Researcher: The target is a bacterial bAvd-like domain-containing protein: MFYENMPLYLLLIEILKIEYTYIHNVQKEYKYSLGDEVICLTWNIIDLFIEAQTTNANTGEKKKIVTTIAQKLECLKLRIRFLTELKQLSLHQTTHINELVVGIGKMIGSWQKNV

The starting nanobody, numbered sequentially like the target, is: QVQLVESGGGLVQAGGSLRLSCAVSGRISSDSTFGWFRQAPGKEREFVATILWDIPVSLYADSVKGRFTISRDTAKNMVFLQMNSLKIEDTALYYCAVLRDISPDMLLRASEYDYWGQGTQVTVSS

This is the structural model for those sequences.
Amino acid sequence: MFYENMPLYLLLIEILKIEYTYIHNVQKEYKYSLGDEVICLTWNIIDLFIEAQTTNANTGEKKKIVTTIAQKLECLKLRIRFLTELKQLSLHQTTHINELVVGIGKMIGSWQKNV
Amino acid sequence: QVQLVESGGGLVQAGGSLRLSCAVSGRISSDSTFGWFRQAPGKEREFVATILWDIPVSLYADSVKGRFTISRDTAKNMVFLQMNSLKIEDTALYYCAVLRDISPDMLLRASEYDYWGQGTQVTVSS
């Protein structure tokens, strides 16, 4: 698939793999609620990214999709912060995920300007 | 205007290591992305690694993943490529490049980069 070599896709897949790894060790009372939401939001962002690749930029529909991706990224950031505050992620794990989220956010921000 | 000067290339035996440096002069915005590309004789220039300037998020070509590490030093305006476990097929002219933007679809293609260094030769012998 042509989008599989795009930097944003590669980073989204990278963060998804890291989330599955880190959420594995989250305590049960948070794993199947907040943990699952983190993974689900990331999948939703990936699905929207794929949809945007087949959407015509001239209709404004693509811009709408990219805006929704940005909103869901903010929701993801909040849930990661809460897992850290609940001591379900270490400082190292949180720093690792947050660096990727910031990089993804910069790419989405540039995309919003150009779509 | 941005200028890039690569250094650190040379001759090395297979299995060895080299560290390439890219000295950057001119204005570097926080939205800049730096990349290493390489070109072997008779082949097209290929992507090796890229790094965002503001935050050290990096991507690698599959052929170098696990062996090469891109890094940057924003205080010294330097980009580096640490190359370990070198193979004969890593022999190429290595280029540092900068794109003064961040894009979901640009960072891996040589044609998308704005400014280029002159290159530094890496030769891996058996």

How does it sit?

Modeller: All structures and binding effects here are computed, not measured. The nanobody lies across a mostly helical surface. In CDR2, D54 forms a salt bridge with target K106, while I55, V57 and L59 cover target P7, L10, L11, E99, L100 and V102. In CDR3, I102 meets target K106, M107 and S110, P104 rests against target L8 and W111, and D105, L107 and L108 cover target M6 and P7.

Researcher: What do the binder replacements L52E and L108V do?

Modeller: Predicted binding is much weaker. L52 grazed target G103 and L108 lay against target P7. The mutant has no reliable pose, so a poorly accommodated charge and shortened hydrophobic reach are only possible explanations.

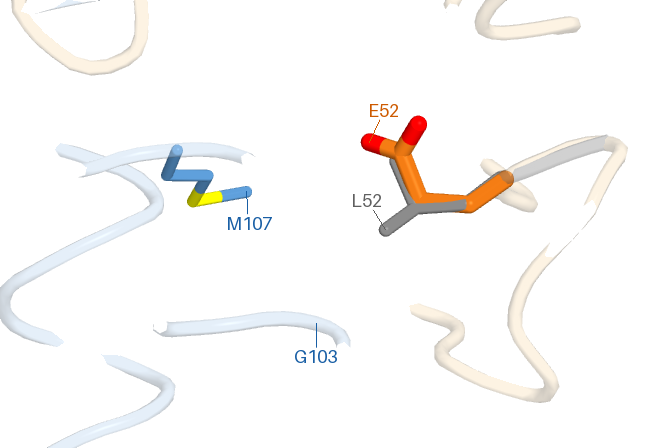
L52E overlaid on the earlier pose near target G103 and M107, with the old side chain gray, the new orange and target residues blue. Only one of the repeated predictions is pictured each time, with dashes for its possible hydrogen bonds; only those that persist from model to model count as bonds in the text.

Researcher: And P104K with D105N?

Modeller: Predicted affinity decreases. Lysine may suit the nonpolar target L8 and W111 less than proline does, but the mutant's placement is uncertain, and D105, against target M6, changes too.

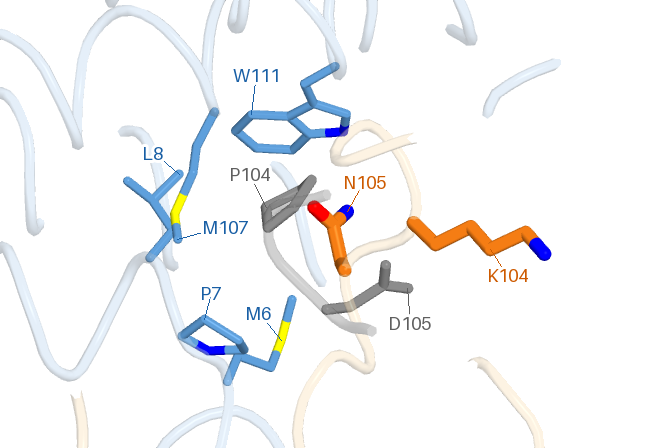
P104K and D105N overlaid on the earlier pose near target M6, L8 and W111.

Researcher: What about I102T and P104L?

Modeller: This is a far poorer predicted binder, with no dependable pose. Threonine offers less nonpolar surface to target K106 and M107, and leucine removes proline's backbone constraint. Either could matter.

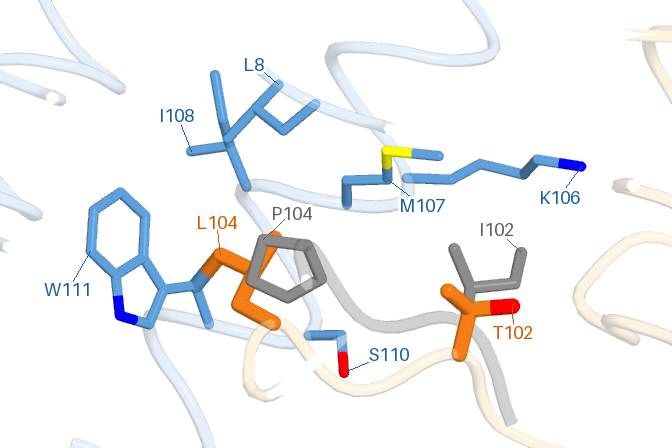
I102T and P104L near target L8, K106, M107 and W111.

Researcher: D31A, in CDR1?

Modeller: The modelled interaction gets weaker. D31 only brushed target K106, but its negative charge may complement that lysine. The new contacts cannot be resolved.

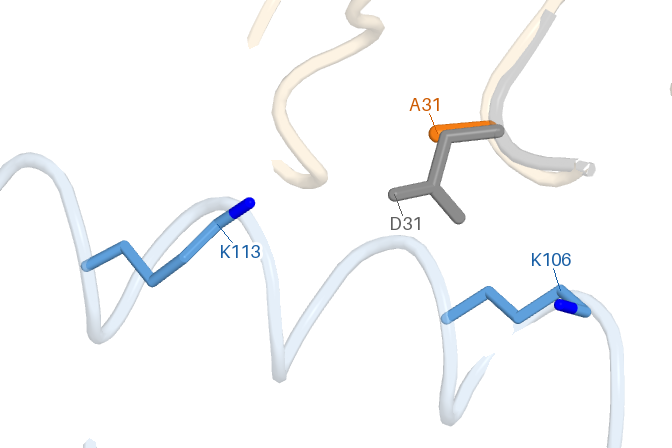
D31A overlaid on the earlier pose near target K106 and K113.

Researcher: How do S30E and L59V fare?

Modeller: Predicted affinity is lower. S30 skimmed target K106, while L59 covered target P7, L10 and L11. Valine may fall short of that patch, though an uncertain pose leaves the cause open.

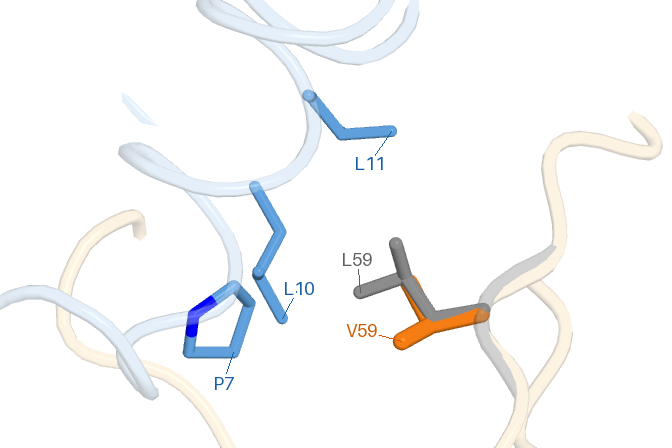
L59V overlaid on the earlier pose near target P7, L10 and L11.

Researcher: P104I with L107I?

Modeller: Predicted binding is essentially unchanged. I104 adds target M6 and M107 to proline's partners, and I107 still meets target P7. Extra contacts need not bring a gain, so the starting sequence remains the working design.

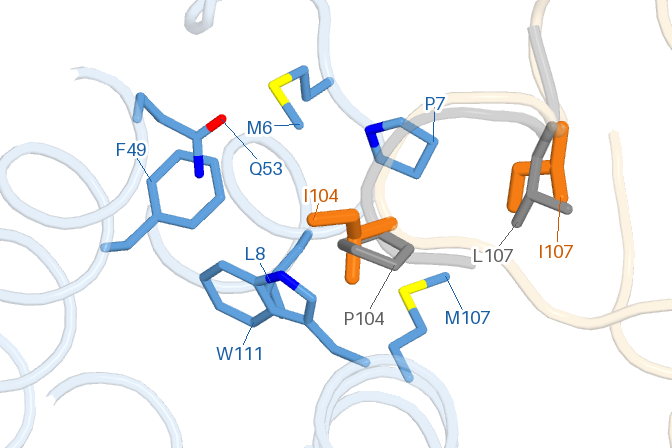
P104I and L107I near target M6, P7, L8, M107 and W111.

Researcher: What happens with P56Y?

Modeller: Predicted affinity falls. P56 had no persistent target contact, and the mutant cannot be placed reliably. Proline perhaps helps shape CDR2.

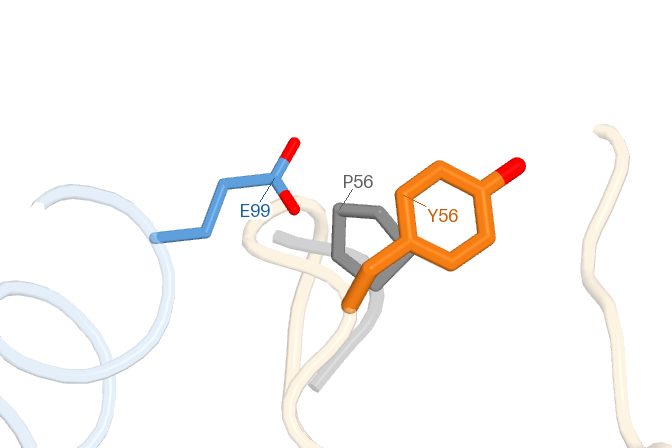
P56Y overlaid on the earlier pose near target E99.

Researcher: And P104Y?

Modeller: Predicted binding is much stronger, and this becomes the working design. Tyrosine keeps target L8 and W111, reaches target M6 and M107, and hydrogen-bonds to W111. Its backbone also bonds to that of L8, which proline, lacking an amide hydrogen, cannot do as a donor. Aromatic packing plus hydrogen bonding plausibly explains the gain.

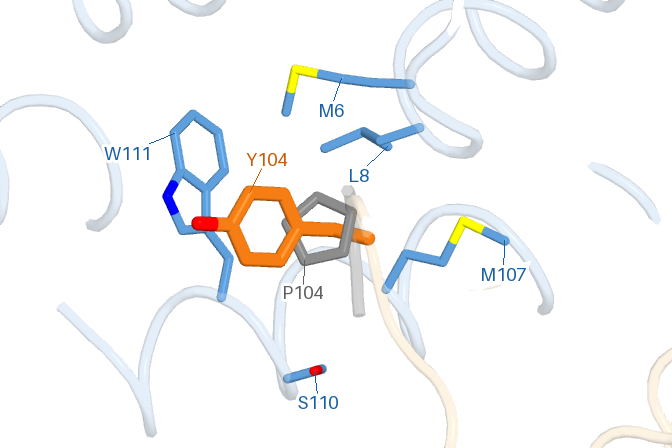
P104Y near target M6, L8, M107 and W111.

Researcher: I55V together with I102V?

Modeller: Predicted affinity increases, so both are kept. Binder V55 still meets target E99 and V102. Binder V102 retains the packing against target K106 and M107 and the backbone hydrogen bond to target S110. These unchanged contacts do not explain the gain.

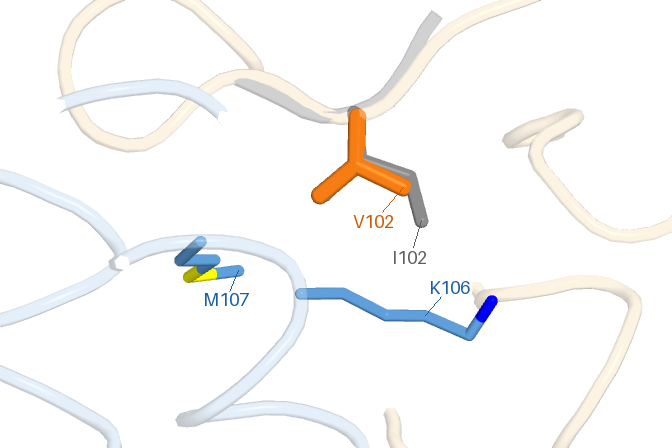
I102V near target K106 and M107.

Researcher: What about S58D and D105F?

Modeller: The modelled interaction gets far weaker. Binder position 58 has no lasting target contact either way, and F105 touches target M6 as aspartate did. The contacts leave the loss unexplained.

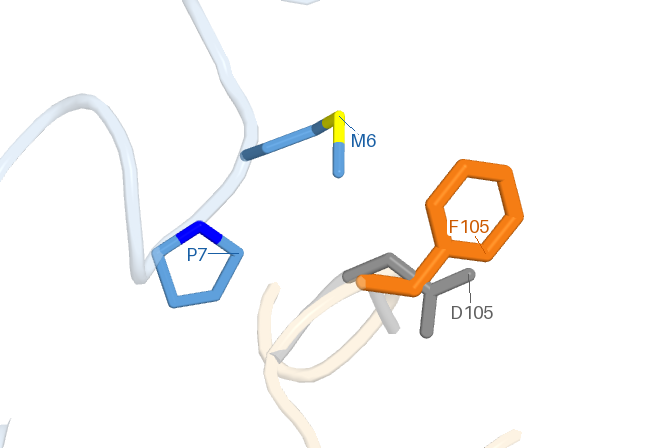
D105F near target M6 and P7.

Researcher: D54S with D105N?

Modeller: That mutant is a poorer predicted binder. Serine loses the salt bridge and scarcely reaches target K106, while N105 keeps target M6. The missing bridge is a likely cause, though both replacements remove a negative charge.

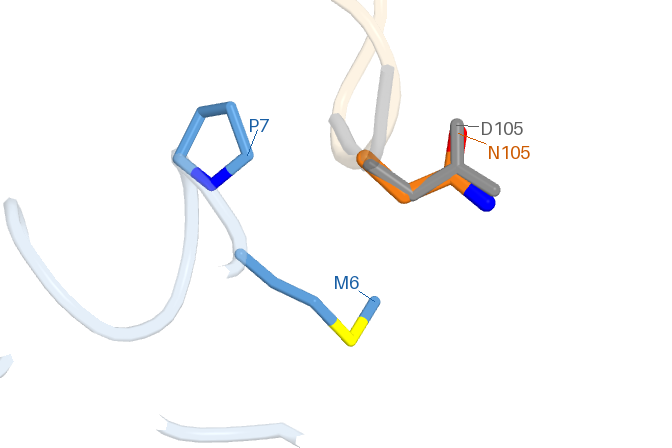
D105N near target M6 and P7.

Researcher: Y104T and L108I?

Modeller: Predicted affinity drops sharply. Threonine gives up tyrosine's packing and its backbone bond with target L8, merely grazing target M107. I108 only skims target N5 and P7, and binder V102 loses target M107. Much of CDR3's grip appears to loosen.

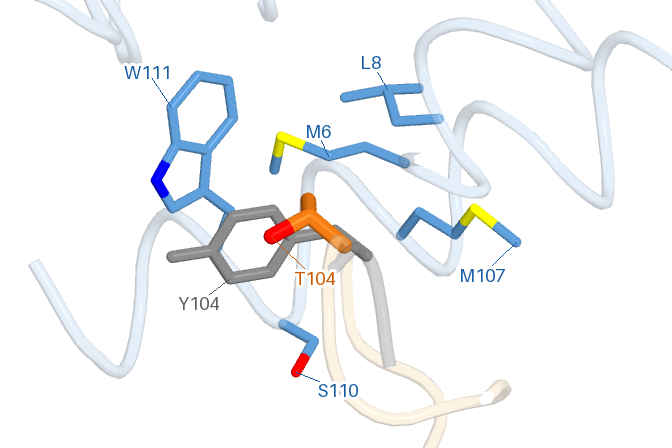
Y104T near target M6, L8, M107 and W111.

Researcher: How about L59W with L99G?

Modeller: Predicted affinity is higher, and both enter the working design. Tryptophan keeps target P7, L10 and L11, adds target M107, and hydrogen-bonds to the P7 backbone. Binder position 99 makes no regular contact, though glycine could alter the loop, so the credit cannot be divided.

Elsewhere, binder S30 gains a backbone hydrogen bond to target K106, and binder D101 bonds to target S110 as binder V102 lets go of it. Y104 trades target M6 and M107 for F49.

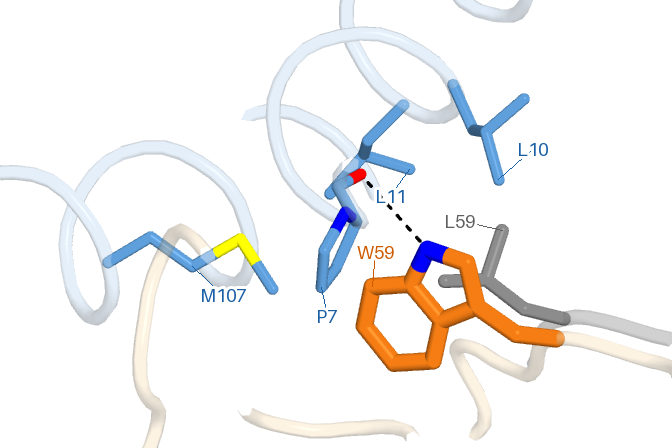
L59W near target P7, L10, L11 and M107.

Researcher: S103R and Y104L?

Modeller: Predicted binding is far weaker. Binder R103 reaches target N114, while L104 leaves target L8, F49 and W111 for K106, M107 and S110. W59 also loses target L11, and S30 its bond to target K106. The interface seems to shift away from tyrosine's anchoring site.

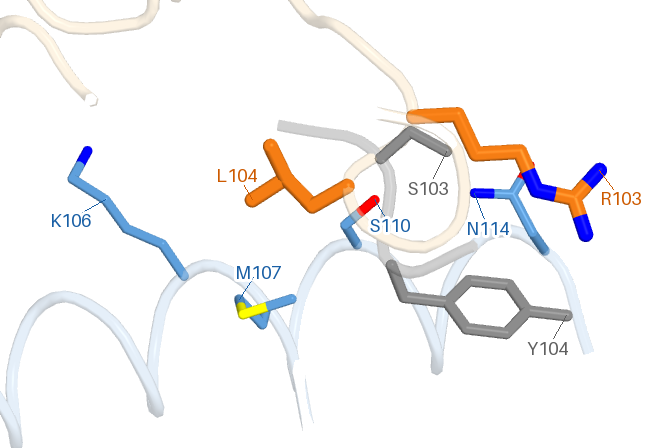
S103R and Y104L near target K106, M107, S110 and N114, with the old binder overlaid on the new pose.

Researcher: What does V102W do in the binder?

Modeller: The modelled interaction gets weaker. Tryptophan meets target K106 and M107 as valine did, but hydrogen bonds from binder D101 to target S110 and binder Y104 to target L8 disappear. Although Y104 finds other contacts, the added bulk probably displaces the loop.

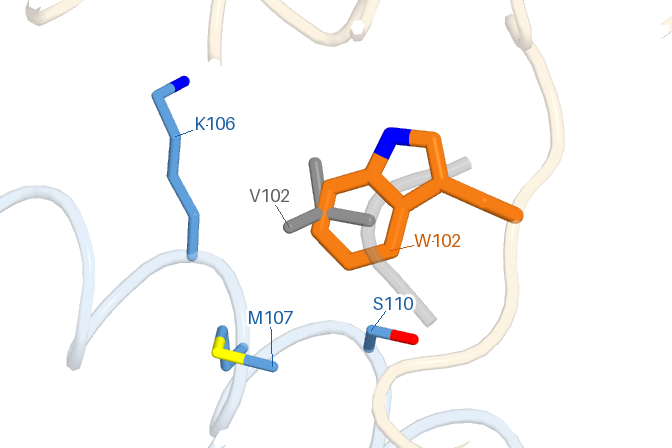
V102W near target K106, M107 and S110, with the old binder overlaid on the new pose.

Researcher: D31Y with D105P?

Modeller: Predicted affinity is much lower. In the working design, D31 forms a salt bridge with target K106, which tyrosine can only lie against. P105 keeps target M6 but may distort the loop: Y104 loses its backbone bond with target L8, and binder V102 loses target K106.

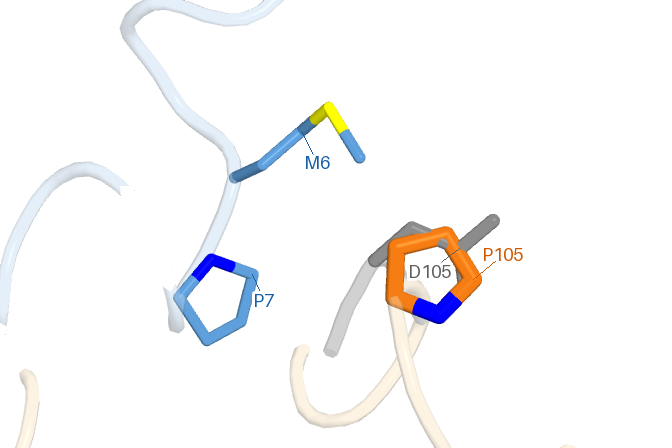
D105P near target M6 and P7.

Researcher: Y104F and D105N?

Modeller: This is a much poorer predicted binder. F104 keeps tyrosine's packing and adds target M6 and M107, but lacks the backbone bond with target L8. N105 still touches M6, while binder V57 loses target E99. The missing hydroxyl, the missing charge or both may be responsible.

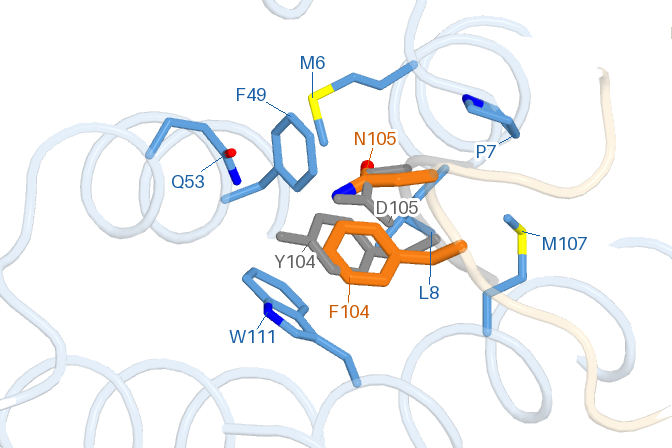
Y104F and D105N near target M6, L8, F49, M107 and W111.

Researcher: And W59L with V102I?

Modeller: Predicted binding is weaker. Leucine forfeits target M107 and the hydrogen bond to target P7, while I102 keeps valine's partners. Binder S30 also loses its bond to target K106. This supports a role for tryptophan without isolating it.

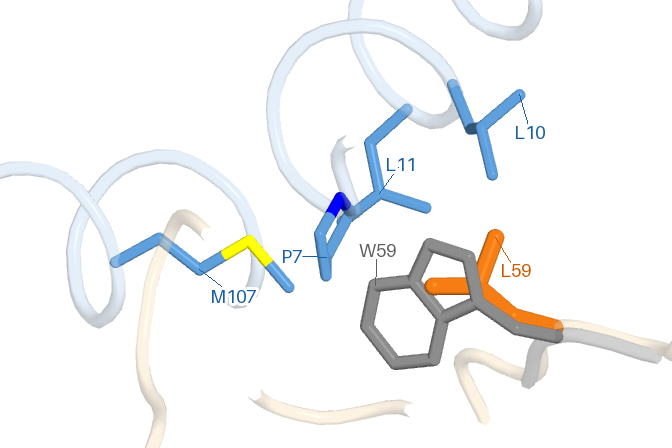
W59L near target P7, L10, L11 and M107.

Researcher: Which design comes out best?

Modeller: The one carrying I55V, L59W, L99G, I102V and P104Y, whose predicted binding is far stronger than at the start, with a confidently modelled interface.

Its sequence is: QVQLVESGGGLVQAGGSLRLSCAVSGRISSDSTFGWFRQAPGKEREFVATILWDVPVSWYADSVKGRFTISRDTAKNMVFLQMNSLKIEDTALYYCAVGRDVSYDMLLRASEYDYWGQGTQVTVSS

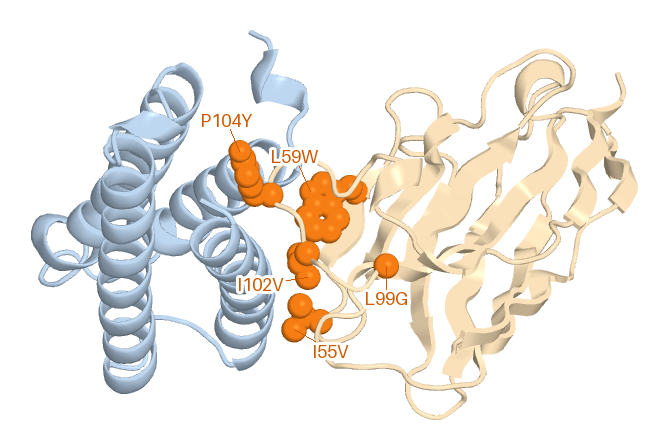
The final complex, with the target pale blue, the binder pale orange and side chains that differ from the start as orange spheres.

Researcher: So what does this target want from a binder?

Modeller: The predictions favor aromatic residues that can also hydrogen-bond. The clearest is binder Y104, against target L8, F49 and W111, with its backbone bonded to L8. Binder W59 appears to play a similar part over target P7, L10, L11 and M107.

They also favor aspartates at binder 31 and 54 to pair with target K106, compact valines at binder 55 and 102, and proline at 56. Binder V57, L107 and L108 supply further nonpolar packing, and D101 bonds to target S110.

They argue against removing the acids around target K106, putting tryptophan's bulk at binder 102, or exchanging Y104 for a smaller side chain. Keeping binder D105 also looks prudent: every mutant replacing it is a poorer predicted binder, although each carries another replacement too.